Tuning a minibinder against an integron-associated effector binding protein

The target is an integron-associated effector binding protein domain-containing protein from Actinomycetes, and the sequence used may be a single domain of it. The binder has 63 residues. All structures and effects on binding are a prediction model's presumably sensible guesses, not measurements.

Target sequence: MKVTERAALTVTGIEVVAGFGDLRTAVPAAWTMLFSRCSELPAPQDGVFVEMSTELGKGRYREVVGVAVEGNAYTPQGMRTVRFPAGRFLHHRHEGQVKDITLGFEAMYAWAAETGLRLGPRKVDVGYRLDSLDGPHDLFIDIVE

Starting design: MSSSSSKKWRFKFKFRDDDDIEEVVFDVDSDDEDEVRRVAALLRLLIAKFEEKYGFKIKFEVE

Predicted structure:
């Protein structure tokens, strides 16, 4: 676990805004649309797709799955371009299987609680590759000051 | 008989809950079969993540 600063990140991809119960169908759909339409996007930087999750409150979430882009890339029809602001983040490198990423985030929350660090509503998962999902993922949660 | 449009692929997710099965279907038109197969393989790997994060069973099929 490490506190780090990140520059702003711009992501083009599929956005879902829904309550948690609706995410169970909407997020798999978003990944399907993203992967089936990836030829319409710039090549992912370092071959990596990203997932951003934002807690909006009242049980609602914003999920974005996509590719990092330079700030004025085209947005294909039916997609969104979303800016993830610069700031301070708790960083954890997840070396395990993609199915265990939720446990990685749980460890980050536990570590923050033990160290008195306040975490915010945004999570980023960097490491989805078309040739391997189980490669390293860099997990980030924003820090509230 | 004319060929239909370009190759059609149907990605089906069946989400299992107690008494209910919810099915979501995505039609993909593509002539790049190798890319479609790779996308399907990626989604099969993601199924375990989706099941873990959202707490239910998913059956995924490509037709």
């Amino acid at each position: 676990m490490k506190v780090t600063e990140r520059a702003a990140l711009t992501v083009t991809g599929i956005e879902v805004v829904a309550g948690f119960g609706d995410l169970r169908t909407a997020v798999p759909a978003a990944w399907t649309m993203l992967f089936s339409r990836c030829s319409e996007l710039p090549a992912p930087q370092d071959g990596v797709f990203v997932e951003m999750s934002t807690e909006l409150g009242k049980g609602r979430y914003r999920e974005v799955v996509g590719v990092a882009v330079e700030g004025n890339a085209y947005t294909p029809q039916g997609m969104r371009t979303v800016r993830f602001p610069a700031g301070r983040f708790l960083h954890h490198r997840h070396e395990g299987q993609v199915k265990d990423i939720t446990l990685g985030f749980e460890a980050m929350y536990a570590w923050a609680a033990e160290t008195g660090l306040r975490l915010g509503p945004r999570k980023v998962d960097v490491g989805y590759r078309l040739d391997s999902l189980d490669g390293p993922h860099d997990l980030f949660i924003d820090i509230v000051e | 008989m004319s060929s239909s449009s370009s190759k059609k692929w149907r990605f089906k997710f069946k989400f299992r809950d107690d008494d209910d099965i919810e099915e979501v279907v995505f039609d993909v038109d593509s002539d790049d079969e190798d890319e479609v197969r790779r996308v399907a393989a990626l989604l099969r790997l993601l199924i375990a993540k989706f099941e873990e994060k959202y707490g239910f069973k998913i059956k995924f099929e490509v037709e």

The starting design meets the target with two strands and a helix. On the strands, binder F11, F13, F15 and F26 cover target T25, P28, A29 and T32, while binder D17 forms a salt bridge with target R24. On the helix, binder V39, L42, L43, L46 and F50 gather around target W31 and F35. Binder K49 pairs with target E51, and binder Y54 rests against target F20, L23 and R24.

Each variant is compared with the baseline, the best design up to that point. Mutations are always in the binder.

Variant 1. F26Y adds a hydroxyl to a second-strand ring lying on target A29 and T32, and L42K replaces a helix leucine touching target F35, L130 and L133. Predicted binding is weaker. No reliable pose emerges. Placing a charge among hydrophobic residues is a plausible cost, although the tyrosine may contribute too.

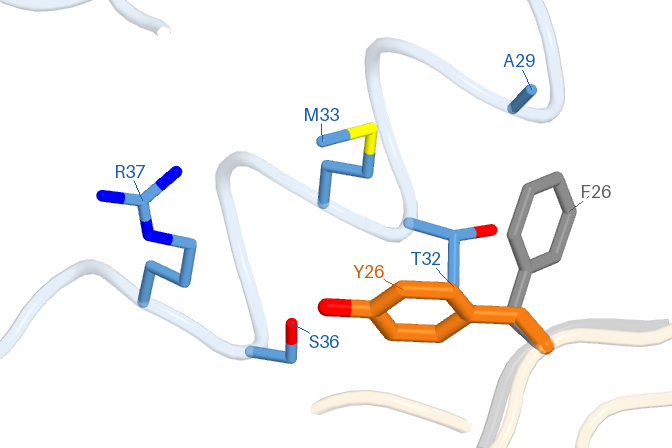
F26Y laid onto the baseline pose near target A29, T32 and M33, with the old side chain gray, the new one orange and target residues blue. Throughout, dashed lines are the polar contacts of just the one model drawn; only those that persist from model to model count as bonds in the text.

Variant 2. L45Y and F50I alter the helix, where L45 touches target L133 and F50 covers target V27, P28 and W31. Predicted binding is essentially unchanged, so the baseline stays. Y45 adds target V98, while I50 trades target W31 for target R24. Both sites seem to accept other bulky side chains, unless a gain and a loss cancel.

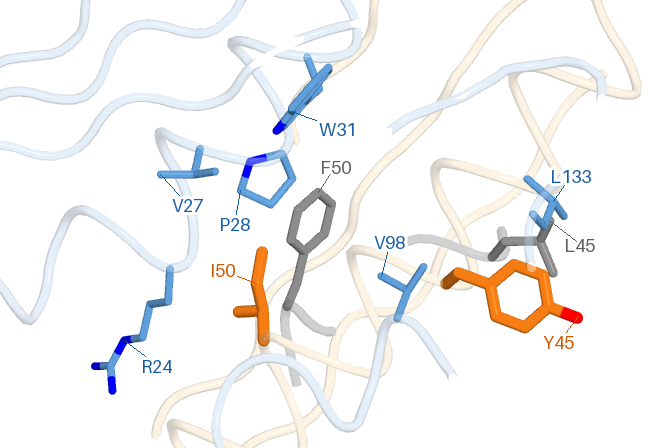
L45Y and F50I with target R24, V27, P28, W31, V98 and L133.

Variant 3. F26D puts an acid in place of the ring on target A29 and T32. K49M replaces the helix lysine that pairs with target E51, hydrogen bonds to target Y128 and touches target V98. Together they are predicted to destabilize the complex. The binder's placement is uncertain, and losing either the ring's packing or the lysine's polar bonds could be responsible.

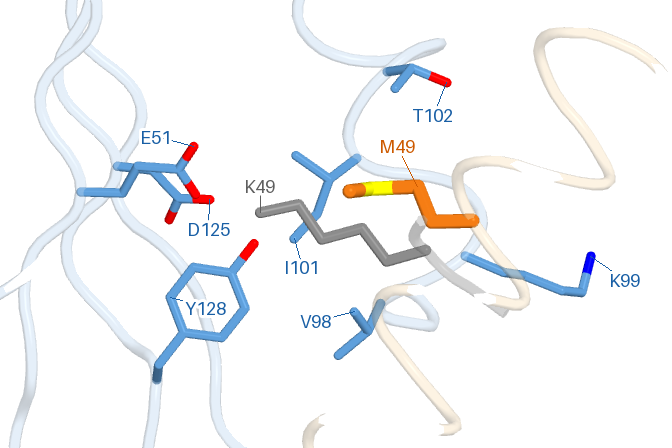
K49M near target E51, V98 and Y128.

Variant 4. Y54M swaps the helix tyrosine on target F20, L23 and R24 for a flexible, nonpolar side chain. Predicted binding holds steady, and the mutation is not kept. M54 retains target F20 and R24, while binder F50 picks up target L23 and R24. An aromatic ring appears dispensable here if the patch stays covered.

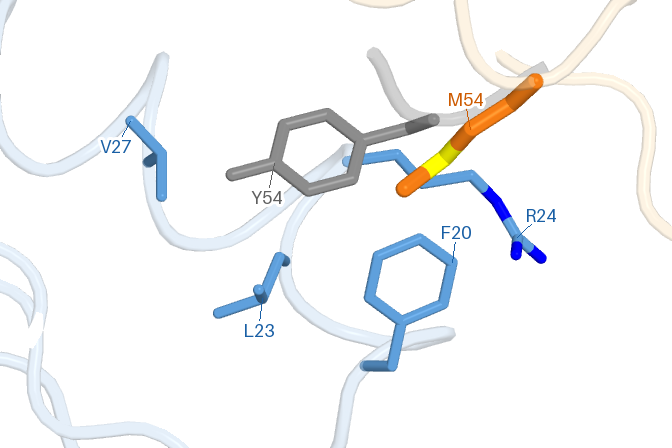
Y54M beside target F20, L23, R24 and V27.

Variant 5. R38A trims a helix arginine resting on target L130, and K49M again removes the partner of target E51 and Y128. The result is weaker predicted binding, without a well-defined pose. Methionine cannot form a salt bridge, which makes the recurring K49M a suspect, though it has not been tested alone.

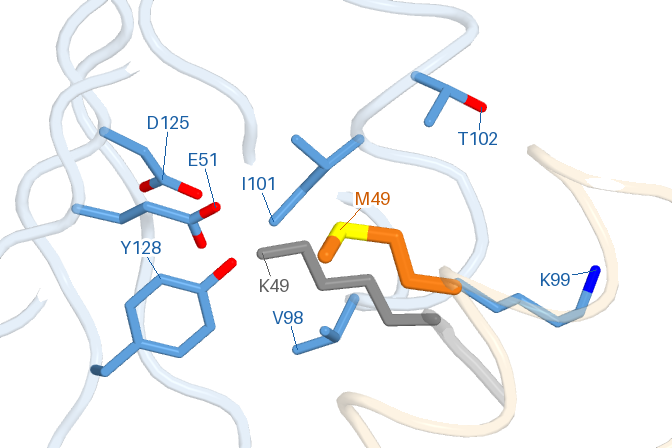
K49M among target E51, V98, I101 and Y128.

Variant 6. L43Y enlarges a helix residue set against target W31 and F35, while Y54Q puts an amide where the ring meets target F20, L23 and R24. Predicted binding is much weaker. The new contacts cannot be assigned with confidence. Tyrosine may crowd the target's aromatic rings, and glutamine may be too polar for a patch that accepts methionine.

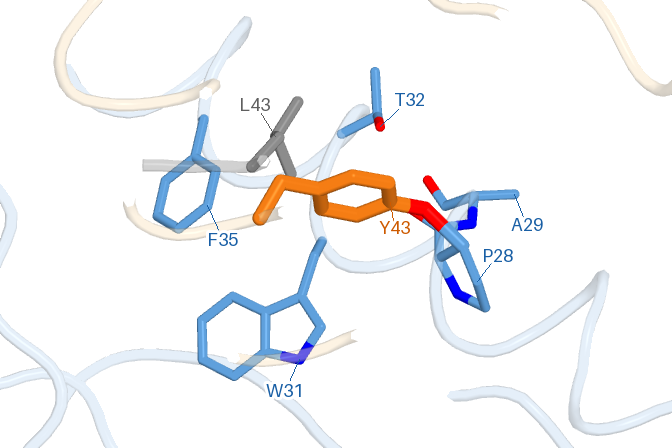
L43Y facing target W31, T32 and F35.

Variant 7. L42V shortens the leucine nestled among target F35, L130 and L133. This mutation alone is predicted to destabilize the complex, and the pose is unresolved. Valine is still hydrophobic, so the site probably needs leucine's reach. Valine's lower preference for helices could also matter.

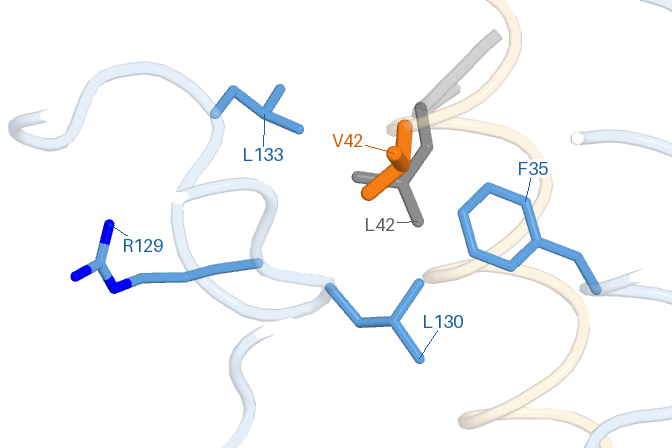
L42V with target F35, R129, L130 and L133.

Variant 8. F13V shrinks a first-strand residue lying over target P28 and T32, and Y54L replaces the ring on target F20, L23 and R24. The pair is predicted to destabilize the complex severely. No dependable arrangement is found. Removing two large rings may cost too much packing, but their shares cannot be separated.

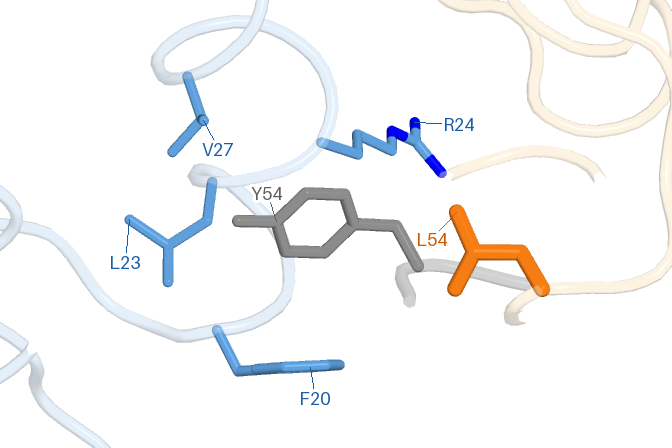
Y54L laid onto the baseline pose beside target F20, L23, R24 and V27.

Variant 9. K49A cuts the lysine that engages target E51, V98 and Y128 down to a methyl group. Predicted binding weakens. Although the pose is uncertain, this single mutation suggests that the side chain contributes through its polar bonds, its packing or both.

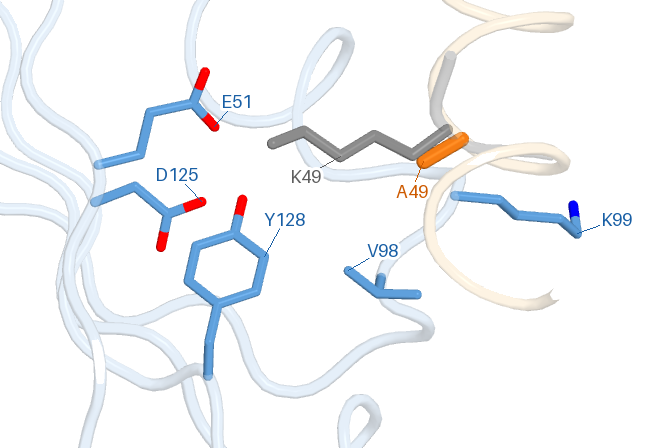
K49A laid onto the baseline pose near target E51, V98 and Y128.

Variant 10. K53S shortens a helix lysine that only grazes target F20 and T102, and Y54F removes the hydroxyl from the ring on target F20, L23 and R24. Predicted binding is about the same, and neither mutation is retained. S53 hydrogen bonds to target T102, while F54 keeps only target F20. The new bond may offset the reduced packing, or both may matter little.

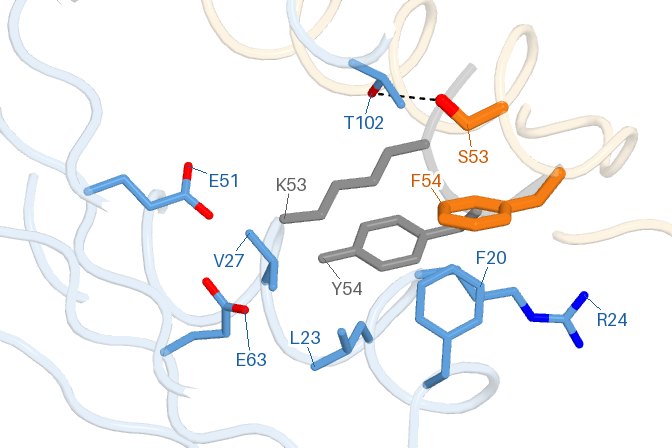
K53S and Y54F with target F20, L23, R24 and T102.

Variant 11. V24R places a long, charged side chain at a second-strand position with no consistent target contact. Predicted binding is stronger, and this variant becomes the baseline. Binder R24 hydrogen bonds to target T25. Arginine's length and polar tip probably let it extend the interface without sacrificing an existing contact.

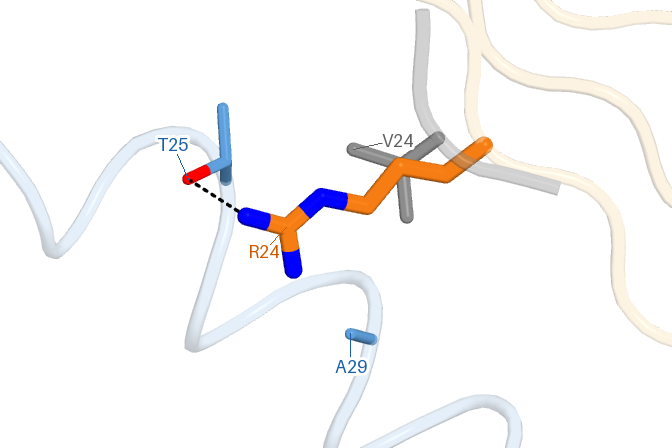
V24R near target T25 and A29.

Variant 12. K49Y replaces the lysine that, in this baseline, bonds to target E51 and Y128 and lies along target V98 and I101. Predicted binding is far weaker. Y49 touches target V98, K99 and I101 but makes neither polar bond. Elsewhere, binder R24 loses target T25 and binder F13 loses target P28, suggesting that the binder shifts to fit the ring in this setting.

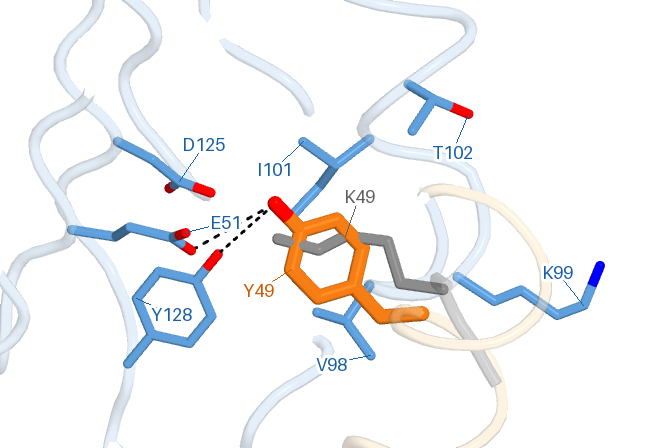
K49Y among target E51, V98, K99, I101 and Y128.

Variant 13. L45I reshapes the leucine on target V98 and L133, while K49E reverses the charge facing target E51. These mutations are predicted to destabilize the complex. I45 keeps the same partners. E49 still hydrogen bonds to target Y128, but it loses the salt bridge and sits close to target D125. Charge is the likelier explanation, though neither mutation is isolated.

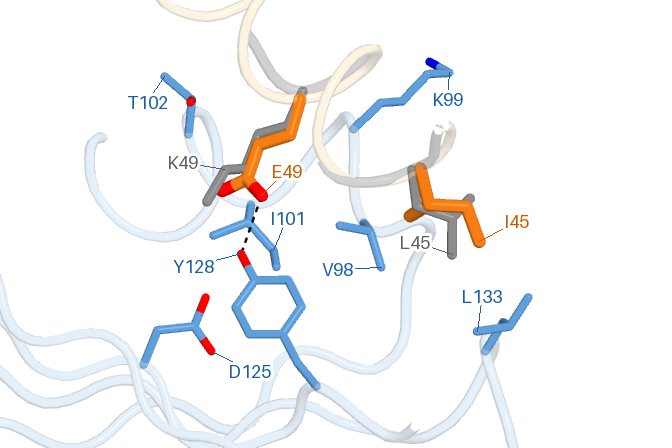
L45I and K49E with target V98, D125, Y128 and L133.

Variant 14. F26V shrinks the ring on target A29 and T32, and E52R reverses the charge of a helix residue that just brushes target K99. Predicted binding is much stronger, and both mutations join V24R in the baseline. V26 retains target A29 and T32. R52 forms a salt bridge with target D100 and lies against target K99 despite their like charges. Binder E22 and R24 gain packing on target T25 and A26 respectively, while binder R38 and V39 leave target L130. The salt bridge and a better seating of the second strand may both contribute.

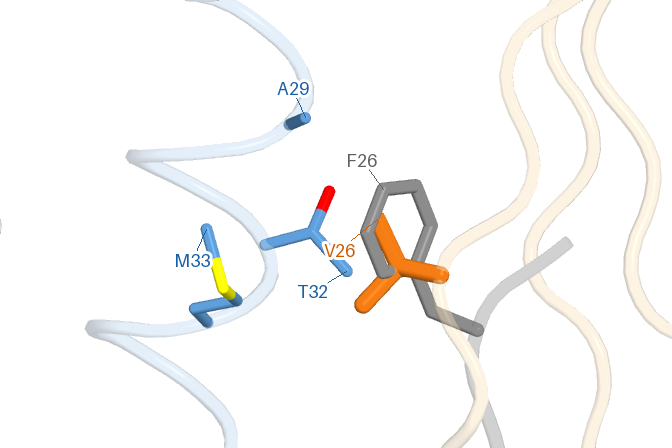
F26V beside target A29, T32 and M33.

Variant 15. Y54E introduces an acid where tyrosine now covers target F20, L23, R24 and V27. It is predicted to destabilize the complex greatly. E54 finds no lasting partner, binder F15 slips off target T25 and P28, and binder D17 loses its salt bridge with target R24. A carboxylate is costly to strip of water, so it probably cannot settle on this largely hydrophobic patch.

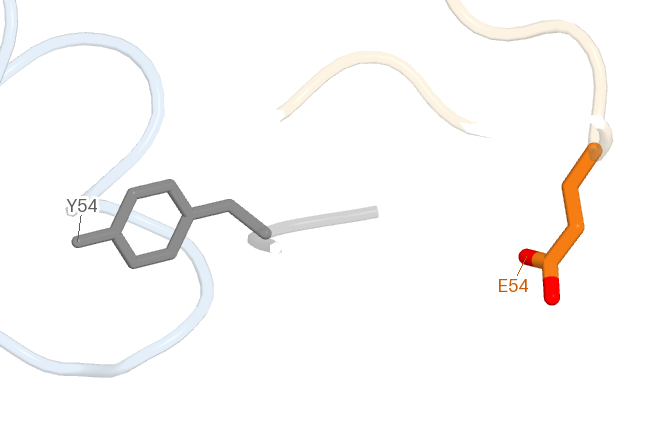
Y54E with the baseline binder laid onto the variant's pose, and no target residue near enough to draw.

Variant 16. Y54E, at the same patch, is combined with F56W, which enlarges a loop residue resting on target R24 and T25. Predicted binding is again much weaker. Neither new side chain holds a target contact, and binder L42 and L43 both lose target F35. The larger ring apparently cannot make up for the acid, and its own effect remains unknown.

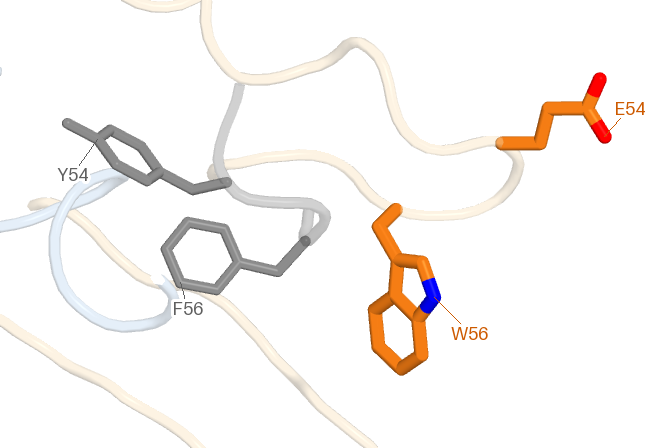
Y54E and F56W with the baseline binder laid onto the variant's pose, and no target residue within drawing range.

Variant 17. K49Y replaces the lysine engaging target E51, V98 and Y128, and F56Q replaces the loop ring on target R24 and T25. The pair is predicted to stabilize the complex, and both mutations enter the baseline. Y49 lies on target V98 and I101. Q56 hydrogen bonds to the backbone and side chain of target R24, which loses its salt bridge with binder D17, and binder K53 settles against target T102. The glutamine's bonds may outweigh a cost of K49Y, or the mutations adopted since variant 12 may help the ring fit. This comparison cannot tell which.

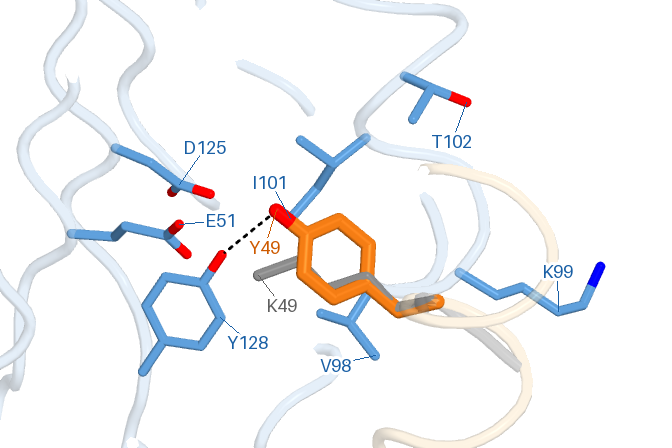
K49Y with target E51, V98, I101, T102 and Y128.

Variant 18. V39I lengthens a helix residue touching target F35, and L43I moves the branch point of the side chain on target W31, T32 and F35. There is no appreciable change in predicted binding, so the baseline stands. I39 adds target S36, and I43 keeps the same neighbors. This surface seems to tolerate modest hydrophobic substitutions.

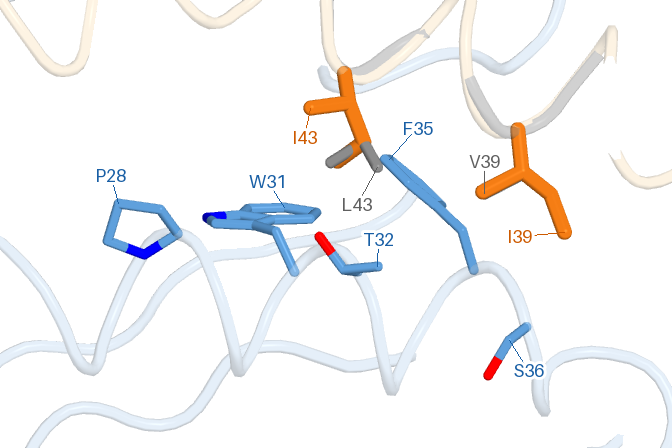
V39I and L43I facing target W31, T32, F35 and S36.

The best design is variant 17, which carries V24R, F26V, K49Y, E52R and F56Q. Its predicted binding is much stronger than that of the starting design, and its interface is modelled with confidence.

Final design: MSSSSSKKWRFKFKFRDDDDIEERVVDVDSDDEDEVRRVAALLRLLIAYFERKYGQKIKFEVE

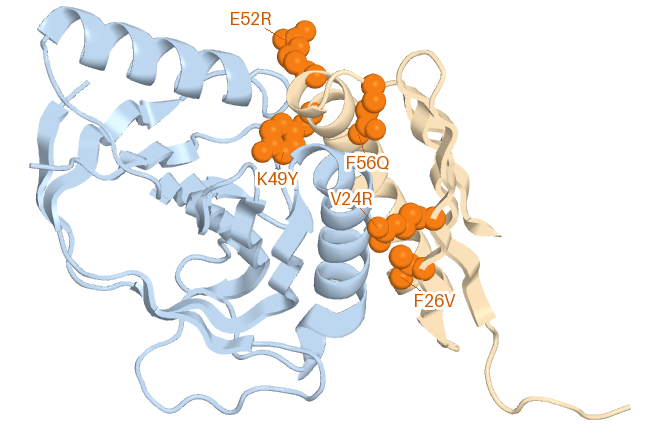
The final complex, with the target pale blue, the binder pale orange and the side chains that differ from the start as orange spheres.

Against this target, the predictions favor a hydrophobic center. Binder L42, L43, L46 and F50 cover the surface around target W31 and F35, with leucine preferred to valine at position 42. The first-strand phenylalanines lie along target T25, P28 and T32, while valine suffices at binder position 26. Binder position 54 suits a sizable, largely nonpolar side chain against target F20, such as tyrosine, methionine or probably phenylalanine.

Around that center, the predictions favor polar side chains that reach a specific partner: arginine at binder position 24 for target T25, arginine at 52 for target D100, and glutamine at 56 for target R24. Only the first is supported by a single mutation. Binder position 49 depends on its surroundings. Lysine is favored in the earlier baselines, and tyrosine is accepted in the final combination, where binder K53 supplies the salt bridge to target E51.

The predictions argue against an acid at binder position 54 and against shortening positions 42 or 49. Less directly, because the evidence comes from paired mutations, they also discourage lysine at 42, acids at 26 or 49, tyrosine at 43, and removing the rings at 13 and 54 together.